# Fitting an antibody to a lipoyl-binding domain

The starting design is an antibody Fv that sits across an acidic face of its target, the lipoyl-binding domain of a probable glycine cleavage system H protein from Natronomonas pharaonis.

Target: VVRVGITDFAQDELGDIVFVELPSVGDRIEHEAEFGVIESIKAVSDLYAPVSGEVVAVNDDLEDAPELVNDDPFGDGWLLEVE

Starting design: VH: QVQLVQSGAEVKKPGASVKVSCKASGYTSTNLLIHWVRQAPGQGLEWMGWILIKRGISNYAQKVQGRVTMTADTSTSTAYMDLRSLRSDDTAVYYCARRQEGGLLDVWGQGTTVTVSS VL: DIVMTQTPLSLSVTPGQPASISCKSSQSLASSRGSRYVYWYLQKPGQPPQLLIYEVSKRFSGVPDRFSGSGSGTDFTLKISRVEAEDVGIYYCMQALVLIVTFGQGTKVEIK

Folding the sequences together gives this model.
């Protein structure tokens, strides 16, 4: 099981994040393909999968607190888990 | 179901201010982003700005920058738009609308008519 | 800002005939996922705008299938296959590629 998040460089370029659009549990994502969207005060950016696999968990906190992706990208700001 | 209910019509003199409210109900999420859009008589839709209610973060259209302040009361899920130094060309219907992911403005308030006349 | 330009600005249509409205953006609205950031609204007299089409071509709930959207890049179209009396109003395209949204000028559709 691999946990997916964004890099510090990508987070810094986005500004404050206001929405995160993620796939559902059970969906498959493919390496280097889009799997979701981040909407920030600066831009709407596509998220690209770092690995292929089936989504087994999604961070439900991001619906109400998308700023966690900015504030804690390597902890509570995780996006999804893949197997 | 999600609803947006706006405050009532206002009549103002040039130079005054107006504050329009937009109360959201029927939500399960606290992450509410509200756009303000106005429409002068016989004219098209003009975007004025947005506010994220929970965080109070906002962004304004350049045309109204410096005259508008958007605020929110998280406890009542209410957004406010305060327009100052009113002119006759600010006469319009002012709408609030909820933005969903991907830019969808799916729920609109009923509109608030603001008339600016001397 | 991204400018959205609608043509025509006014249509007068015989009932039952088709109508087509063009919307062009000042810059490409394409992403790696294709074009998805264009929306169409209908504003009936005395009412707030109501959503018809989202993400270029998807009909919103309750919207009749006589309404269809298409397009990519900078060129987008709303079609009404058979205009009915209830379709009278002003149609707006909107882009939402960024949080700053912009609307076209509107196209007034009337029955003649």
């Amino acid at each position: 099981v691999v946990r997916v998040g964004i890099t510090d460089f990508a987070q810094d370029e986005l500004g404050d994040i206001v929405f995160v659009e993620l796939p559902s549990v059970g969906d498959r994502i493919e390496h280097e393909a889009e799997f979701g969207v981040i909407e920030s005060i600066k831009a709407v950016s596509d998220l690209y999968a770092p690995v292929s696999g089936e989504v087994v968990a999604v961070n439900d906190d991001l619906e109400d607190a998308p700023e966690l992706v900015n504030d804690d990208p390597f902890g509570d700001g995780w996006l999804l888990e893949v197997e | 179901q999600v609803q947006l209910v706006q405050s009532g019509a206002e009549v103002k003199k040039p130079g005054a201010s107006v504050k329009v409210s937009c109360k959201a109900s029927g939500y399960t999420s606290t992450n509410l982003l509200i756009h303000w859009v106005r429409q002068a008589p016989g004219q098209g839709l003009e975007w004025m700005g947005w506010i994220l209610i929970k965080r109070g973060i906002s962004n304004y259209a350049q045309k109204v920058q410096g005259r508008v302040t958007m605020t929110a009361d998280t406890s009542t899920s209410t957004a406010y738009m305060d327009l100052r130094s009113l002119r006759s060309d600010d006469t319009a219907v002012y709408y609030c609308a909820r933005r969903q992911e991907g830019g969808l403005l799916d729920v609109w308030g009923q509109g608030t008519t603001v008339t600016v006349s001397s | 800002d991204i400018v959205m330009t609608q043509t025509p600005l006014s249509l007068s249509v015989t009932p039952g005939q088709p109508a087509s409205i063009s919307c062009k953006s000042s810059q490409s609205l394409a992403s790696s996922r294709g074009s998805r950031y264009v929306y169409w609204y209908l504003q009936k007299p005395g009412q707030p705008p109501q959503l018809l089409i989202y993400e270029v071509s998807k009909r919103f709930s309750g919207v009749p299938d006589r309404f269809s959207g298409s397009g990519s890049g900078t060129d987008f179209t709303l079609k009404i296959s058979r205009v009915e009396a209830e379709d009278v109003g002003i149609y707006y395209c909107m882009q939402a590629l960024v949080l700053i949204v912009t609307f076209g000028q509107g196209t007034k559709v009337e029955i003649k």

All structures and binding outcomes here are computed, not measured. Numbering is sequential along each chain.

Heavy-chain Leu33, Trp50 and Leu52 cover a hydrophobic patch of target Val18, Phe19 and Ile41. Around it, heavy-chain Arg55 and Arg99 pair with target Asp16 and Glu39, and light-chain Arg36 with target Glu21. The first heavy-chain loop hydrogen-bonds to target Asp64. Each round modifies the best design so far, called the parent.

## Round 1

Heavy-chain Ser29, hydrogen-bonded to target Asp64, changes to Ile. Light-chain Ser32, hydrogen-bonded to target Glu34, Asp46 and Tyr48, changes to Asp.

Modelled with the target, the variant is seemingly a far weaker binder. No reliable pose emerges. Plausibly, Ile sacrifices a hydrogen bond while Asp meets repelling carboxylates.

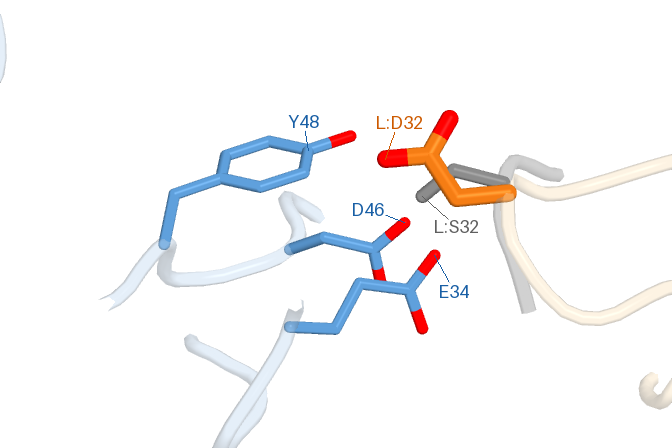
Light-chain Ser32 to Asp (old side chain gray, new orange) beside target Glu34, Asp46 and Tyr48 (blue). Only one of the repeated predictions is pictured each time, with dashes for its possible hydrogen bonds; the discussion ignores those that don't recur across predictions.

## Round 2

The replacements are heavy-chain Arg55 to Ser and light-chain Tyr37 to Lys. Arg55 contacts target Asp16, Ile17 and Glu67, while Tyr37 grazes target Val44.

Predicted affinity is lower than the parent's. Neither new residue holds a contact, and light-chain Arg36 loses its salt bridge. Serine is probably too short to stand in for arginine.

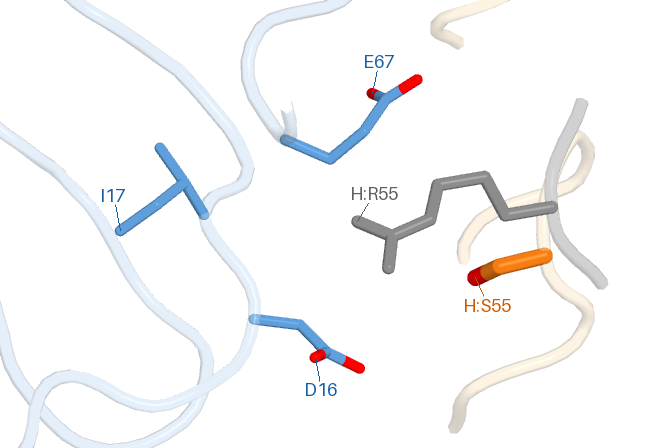
Heavy-chain Arg55 to Ser, with target Asp16, Ile17 and Glu67.

## Round 3

Heavy-chain Leu33, against target Phe19, changes to Tyr, and light-chain Leu99, against target Val18, to Ile.

Relative to the parent, the computed outcome is a large loss. The pose is uncertain, so contacts cannot explain it.

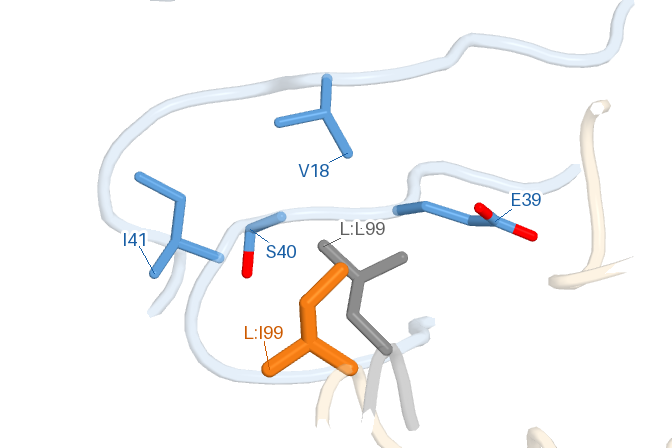
Light-chain Leu99 to Ile, with target Val18, Glu39, Ser40 and Ile41.

## Round 4

Heavy-chain Ser29, the partner of target Asp64, changes to Phe. Light-chain Lys58, which has no lasting contact, changes to Asn.

The predicted result is a steep decline, with no dependable pose. As in round 1, a hydrophobic residue may be a poor neighbour for Asp64, though neither round isolates it.

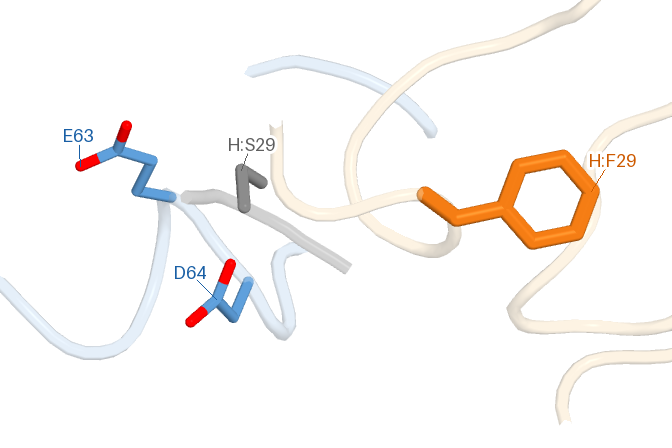
Heavy-chain Ser29 to Phe, with target Glu63 and Asp64.

## Round 5

Heavy-chain Arg55, paired with target Asp16, changes to Tyr, and heavy-chain Glu101, against target Phe19 and Glu21, to Leu. Light-chain Tyr37, brushing target Val44, changes to Met.

The modelled variant appears to bind far more weakly and cannot be placed with confidence. Losing the Arg55 salt bridge may contribute.

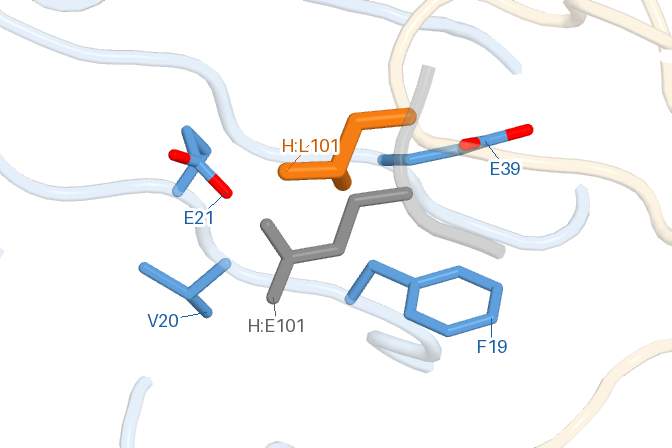
Heavy-chain Glu101 to Leu, with target Phe19, Glu21 and Glu39.

## Round 6

Heavy-chain Gln100, which skims target Phe19, and light-chain Gly34, which holds no contact, both change to Arg.

Predicted affinity is higher, and this variant becomes the parent. Neither arginine adds a contact, although light-chain Val98 now meets target Lys42. Contacts explain little here, but added positive charge may suit the acidic surface.

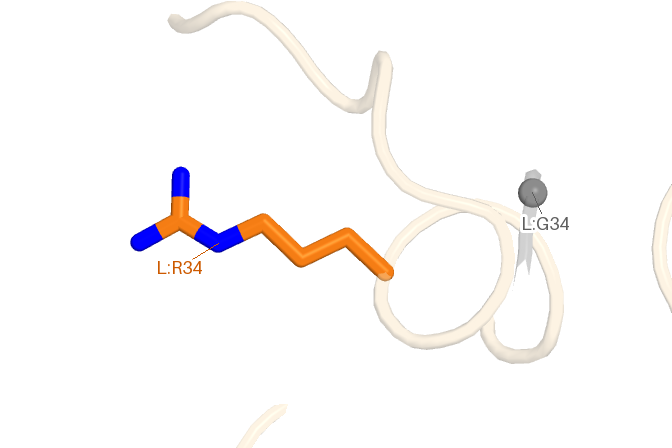
Light-chain Gly34 to Arg, with no target residue near enough to draw.

## Round 7

The replacements are heavy-chain Arg99 to Tyr and Glu101 to Arg, with light-chain Arg33 to Tyr. Both heavy-chain residues touch target Phe19. Arg99 pairs with target Glu39, and Arg33 with target Glu34 and Asp46.

Against the parent, the computed outcome is a loss. Tyr99 hydrogen-bonds to Glu39, Arg101 pairs with target Glu63, and Tyr33 hardly reaches Asp46. The pose shifts and the first heavy-chain loop sheds hydrogen bonds, which may outweigh the new pairing.

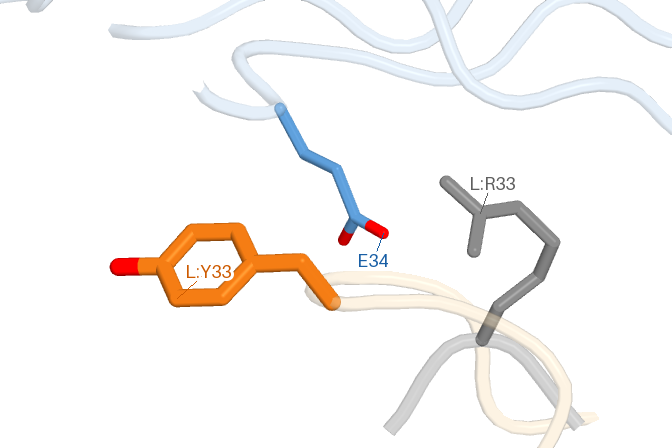
Light-chain Arg33 to Tyr, with target Glu34.

## Round 8

Heavy-chain Ile57, against target Asp16, changes to Leu, and its noncontacting neighbour Ser58 to Thr. Light-chain Val98, against target Lys42 and Ala43, changes to Gly.

Predicted binding is essentially unchanged, so the parent stays. Leu57 keeps the Asp16 contact, while Gly98 only grazes target Val44. New bonds from heavy-chain Arg55 to target Ile17 and Glu67 may offset the lost packing.

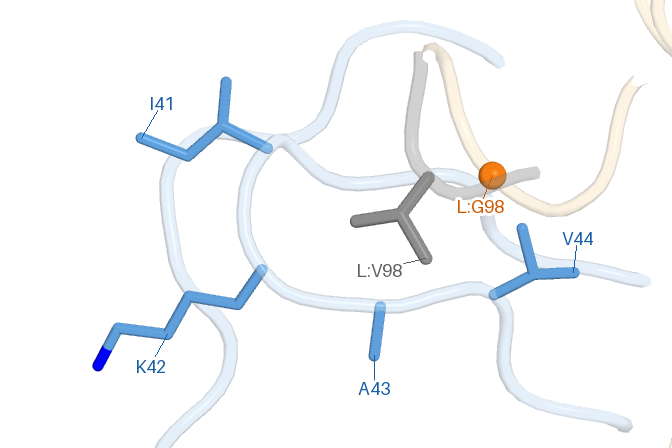
Light-chain Val98 to Gly, with target Lys42, Ala43 and Val44.

## Round 9

Heavy-chain Glu101, on target Phe19, changes to Asn, and heavy-chain Gly103, skimming target Glu39, to Gln. Light-chain Arg33, paired with target Glu34 and Asp46, changes to His.

In the modelled complex, this is seemingly a weaker binder. Asn101 stays on Phe19, Gln103 holds nothing, and His33 touches target Val37 and Val44 and hydrogen-bonds to Asp46. The cost may lie in the lost salt bridges or the broken bond from heavy-chain Gly102 to Glu39.

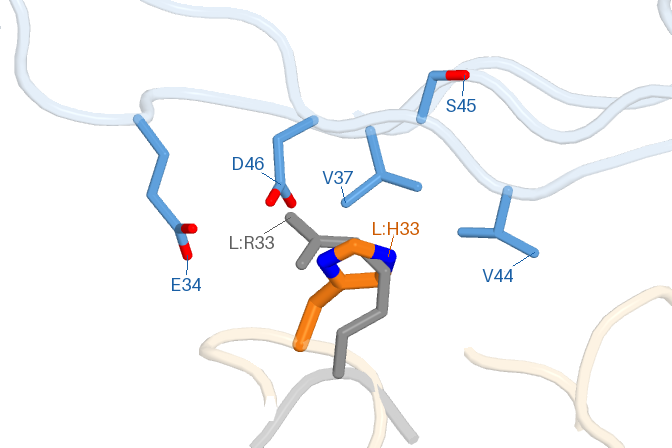
Light-chain Arg33 to His, with target Glu34, Val37, Val44 and Asp46.

## Round 10

Heavy-chain Trp50, on target Ile41, changes to Phe, and heavy-chain Arg55, on target Asp16 and Glu67, to Lys. Light-chain Arg36, paired with target Glu21, changes to His.

Expected affinity falls below the parent's. Phe50 retains Ile41 and Lys55 pairs with target Asp16 and Asp71, but His36 disengages. Losing the Glu21 pairing is one plausible cause.

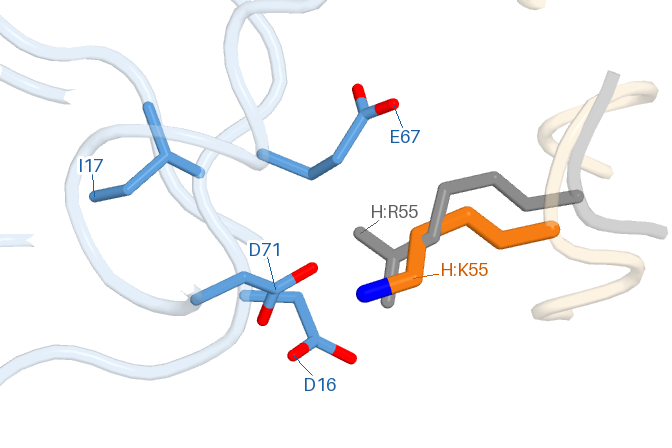
Heavy-chain Arg55 to Lys, with target Asp16, Glu67 and Asp71.

## Round 11

Light-chain Ser32, now without a stable contact, changes to Lys. Light-chain Arg33, paired with target Glu34 and Asp46, changes to Phe.

The comparison with the parent predicts a loss. Lys32 finds no partner, and Phe33 rests on Glu34. In this setting, that packing apparently fails to repay the lost salt bridges.

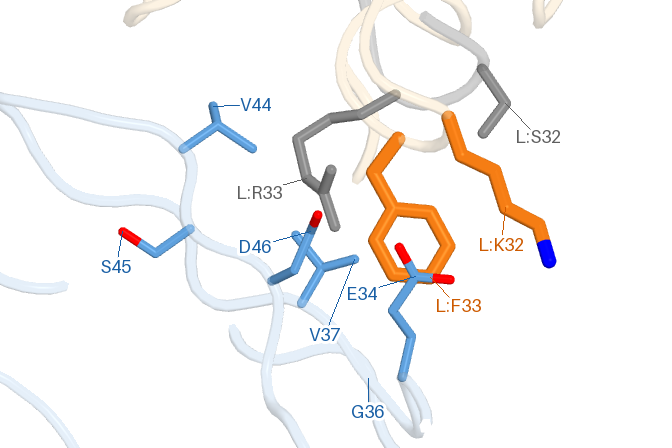
Light-chain Ser32 to Lys and Arg33 to Phe, with target Glu34, Val37 and Asp46.

## Round 12

The replacements are heavy-chain Thr30 to Tyr and Asn31 to Arg, with light-chain Leu97 to Tyr. Thr30's backbone bonds to target Asp64, Asn31 bonds to the backbone of target Val18 and Glu63, and Leu97 brushes target Val44.

Computed binding declines sharply. Tyr30 lies against Asp64, while Arg31 and Tyr97 make only glancing contacts. The lost hydrogen bonds probably matter, since a long arginine cannot easily copy asparagine's close fit.

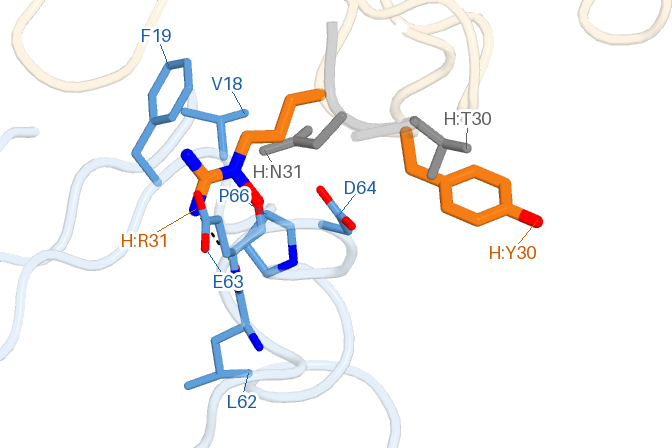
Heavy-chain Thr30 to Tyr and Asn31 to Arg, with target Val18, Glu63, Asp64 and Pro66.

## Round 13

Heavy-chain Leu33, on target Val18 and Phe19, changes to Phe. Heavy-chain Leu52, now just grazing Val18, changes to Tyr.

The variant is modelled as a weaker binder. Phe33 keeps both contacts and Tyr52 presses on Val18, but light-chain Leu99 leaves Val18 and heavy-chain Thr30 loses its hydrogen bond. Two new rings together may crowd this patch.

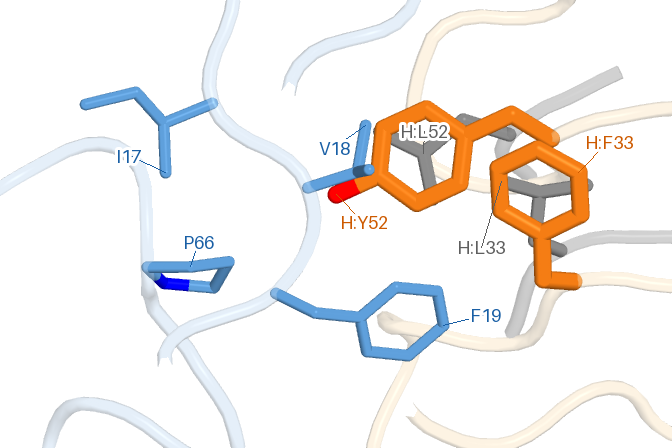
Heavy-chain Leu33 to Phe and Leu52 to Tyr, with target Val18 and Phe19.

## Round 14

Heavy-chain Ile57, on target Asp16, changes to Leu, and heavy-chain Glu101, on target Phe19, to Lys. Light-chain Arg33, paired with target Glu34 and Asp46, changes to Phe.

Predicted affinity rises, and all three replacements carry forward. Leu57 keeps its contact, and Phe33 only brushes Asp46. Lys101 lies against Phe19 and target Glu21 and pairs with target Glu63. Reversing the charge plausibly helps, although Arg101 made the same pairing in round 7, so the accompanying replacements probably matter too.

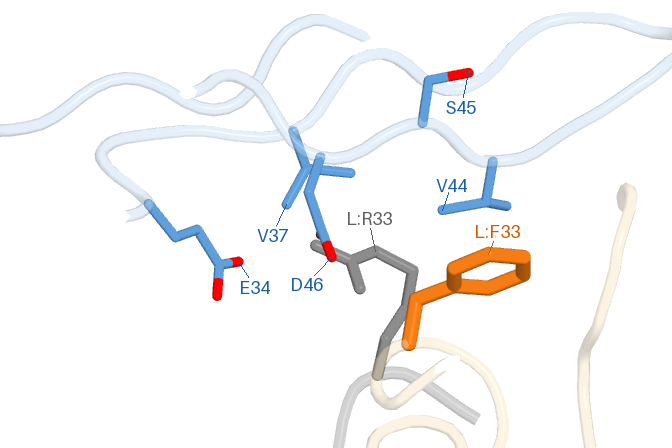
Light-chain Arg33 to Phe, with target Glu34, Val37 and Asp46.

## Round 15

Heavy-chain Leu33, on target Phe19, changes to Phe. Heavy-chain Gly102, whose backbone bonds to target Glu39, changes to Arg.

The computed outcome is a gain, making this the new parent. Heavy-chain Phe33 settles on target Val18, while Arg102 lies along target Phe19 and Val44 and forms a salt bridge with Glu39. Heavy-chain Lys101 switches to target Glu21. Arginine's hydrocarbon stem and charged tip likely suit this mixed surface, though its effect is not isolated.

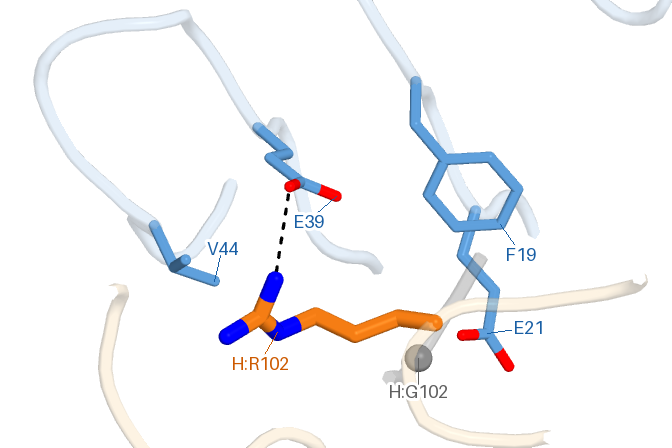
Heavy-chain Gly102 to Arg, with target Phe19, Glu21, Glu39 and Val44.

## Round 16

The replacements are light-chain Arg34 to Gly and Val98 to Ala. Arg34 now lies across target Val37, Val44 and Ser45 and pairs with target Asp46, while Val98 skims Val44.

The predicted result is a decline. Neither smaller residue holds a contact, and light-chain Ser31 loses its hydrogen bond to Asp46. Removing the arginine is the likelier cause, as Val98 touched so little.

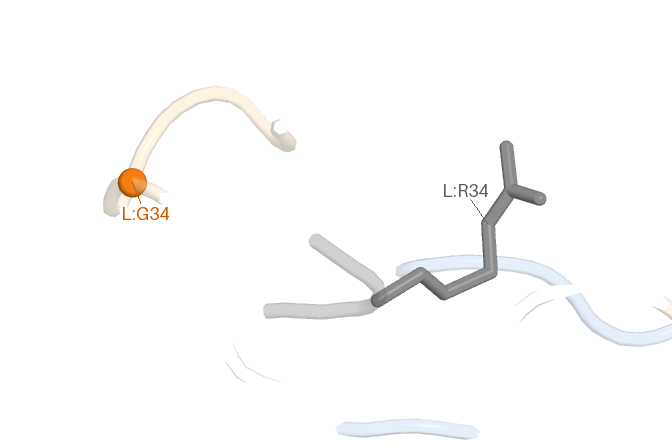
Light-chain Arg34 to Gly, with no target residue near enough to draw.

## What the target asks of a binder

The best design comes from round 15 and includes the replacements of rounds 6 and 14. It is predicted to bind far better than the start, with a confidently modelled interface.

Final design: VH: QVQLVQSGAEVKKPGASVKVSCKASGYTSTNLFIHWVRQAPGQGLEWMGWILIKRGLSNYAQKVQGRVTMTADTSTSTAYMDLRSLRSDDTAVYYCARRRKRGLLDVWGQGTTVTVSS VL: DIVMTQTPLSLSVTPGQPASISCKSSQSLASSFRSRYVYWYLQKPGQPPQLLIYEVSKRFSGVPDRFSGSGSGTDFTLKISRVEAEDVGIYYCMQALVLIVTFGQGTKVEIK

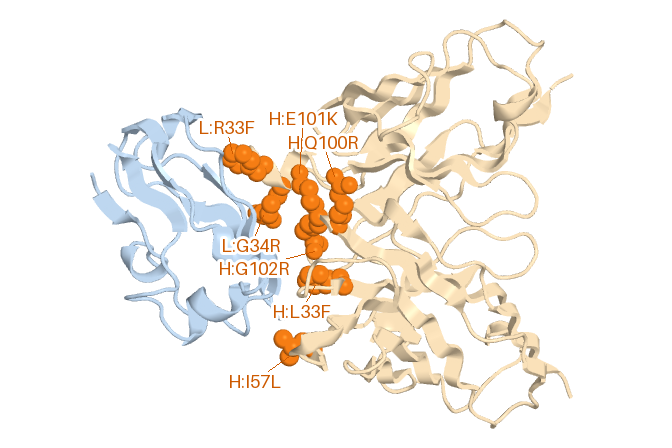
The final complex, with the target pale blue, the binder pale orange and side chains changed from the start as orange spheres.

The predictions favor hydrophobic packing surrounded by long, positively charged side chains. Heavy-chain Phe33, Trp50 and Leu52 cover target Val18, heavy-chain Leu57 meets target Ile41, and light-chain Phe33 lies along target Glu34 through Val37. Among the charges, heavy-chain Lys54 and Arg55 pair with target Glu67, heavy-chain Arg99 and Arg102 with target Glu39, heavy-chain Lys101 with target Glu21, and light-chain Arg34 with target Asp46. Near target Asp64, the models prefer the small, polar heavy-chain Ser29, Thr30 and Asn31.

Because every round combines replacements, preferences at single positions remain inferences. With that caution, the predictions argue against bulky residues at heavy-chain positions 29 to 31, rings at both heavy-chain 33 and 52, an acid facing target Glu34 and Asp46, and removing the positive charge at heavy-chain 55 or 99 or light-chain 34.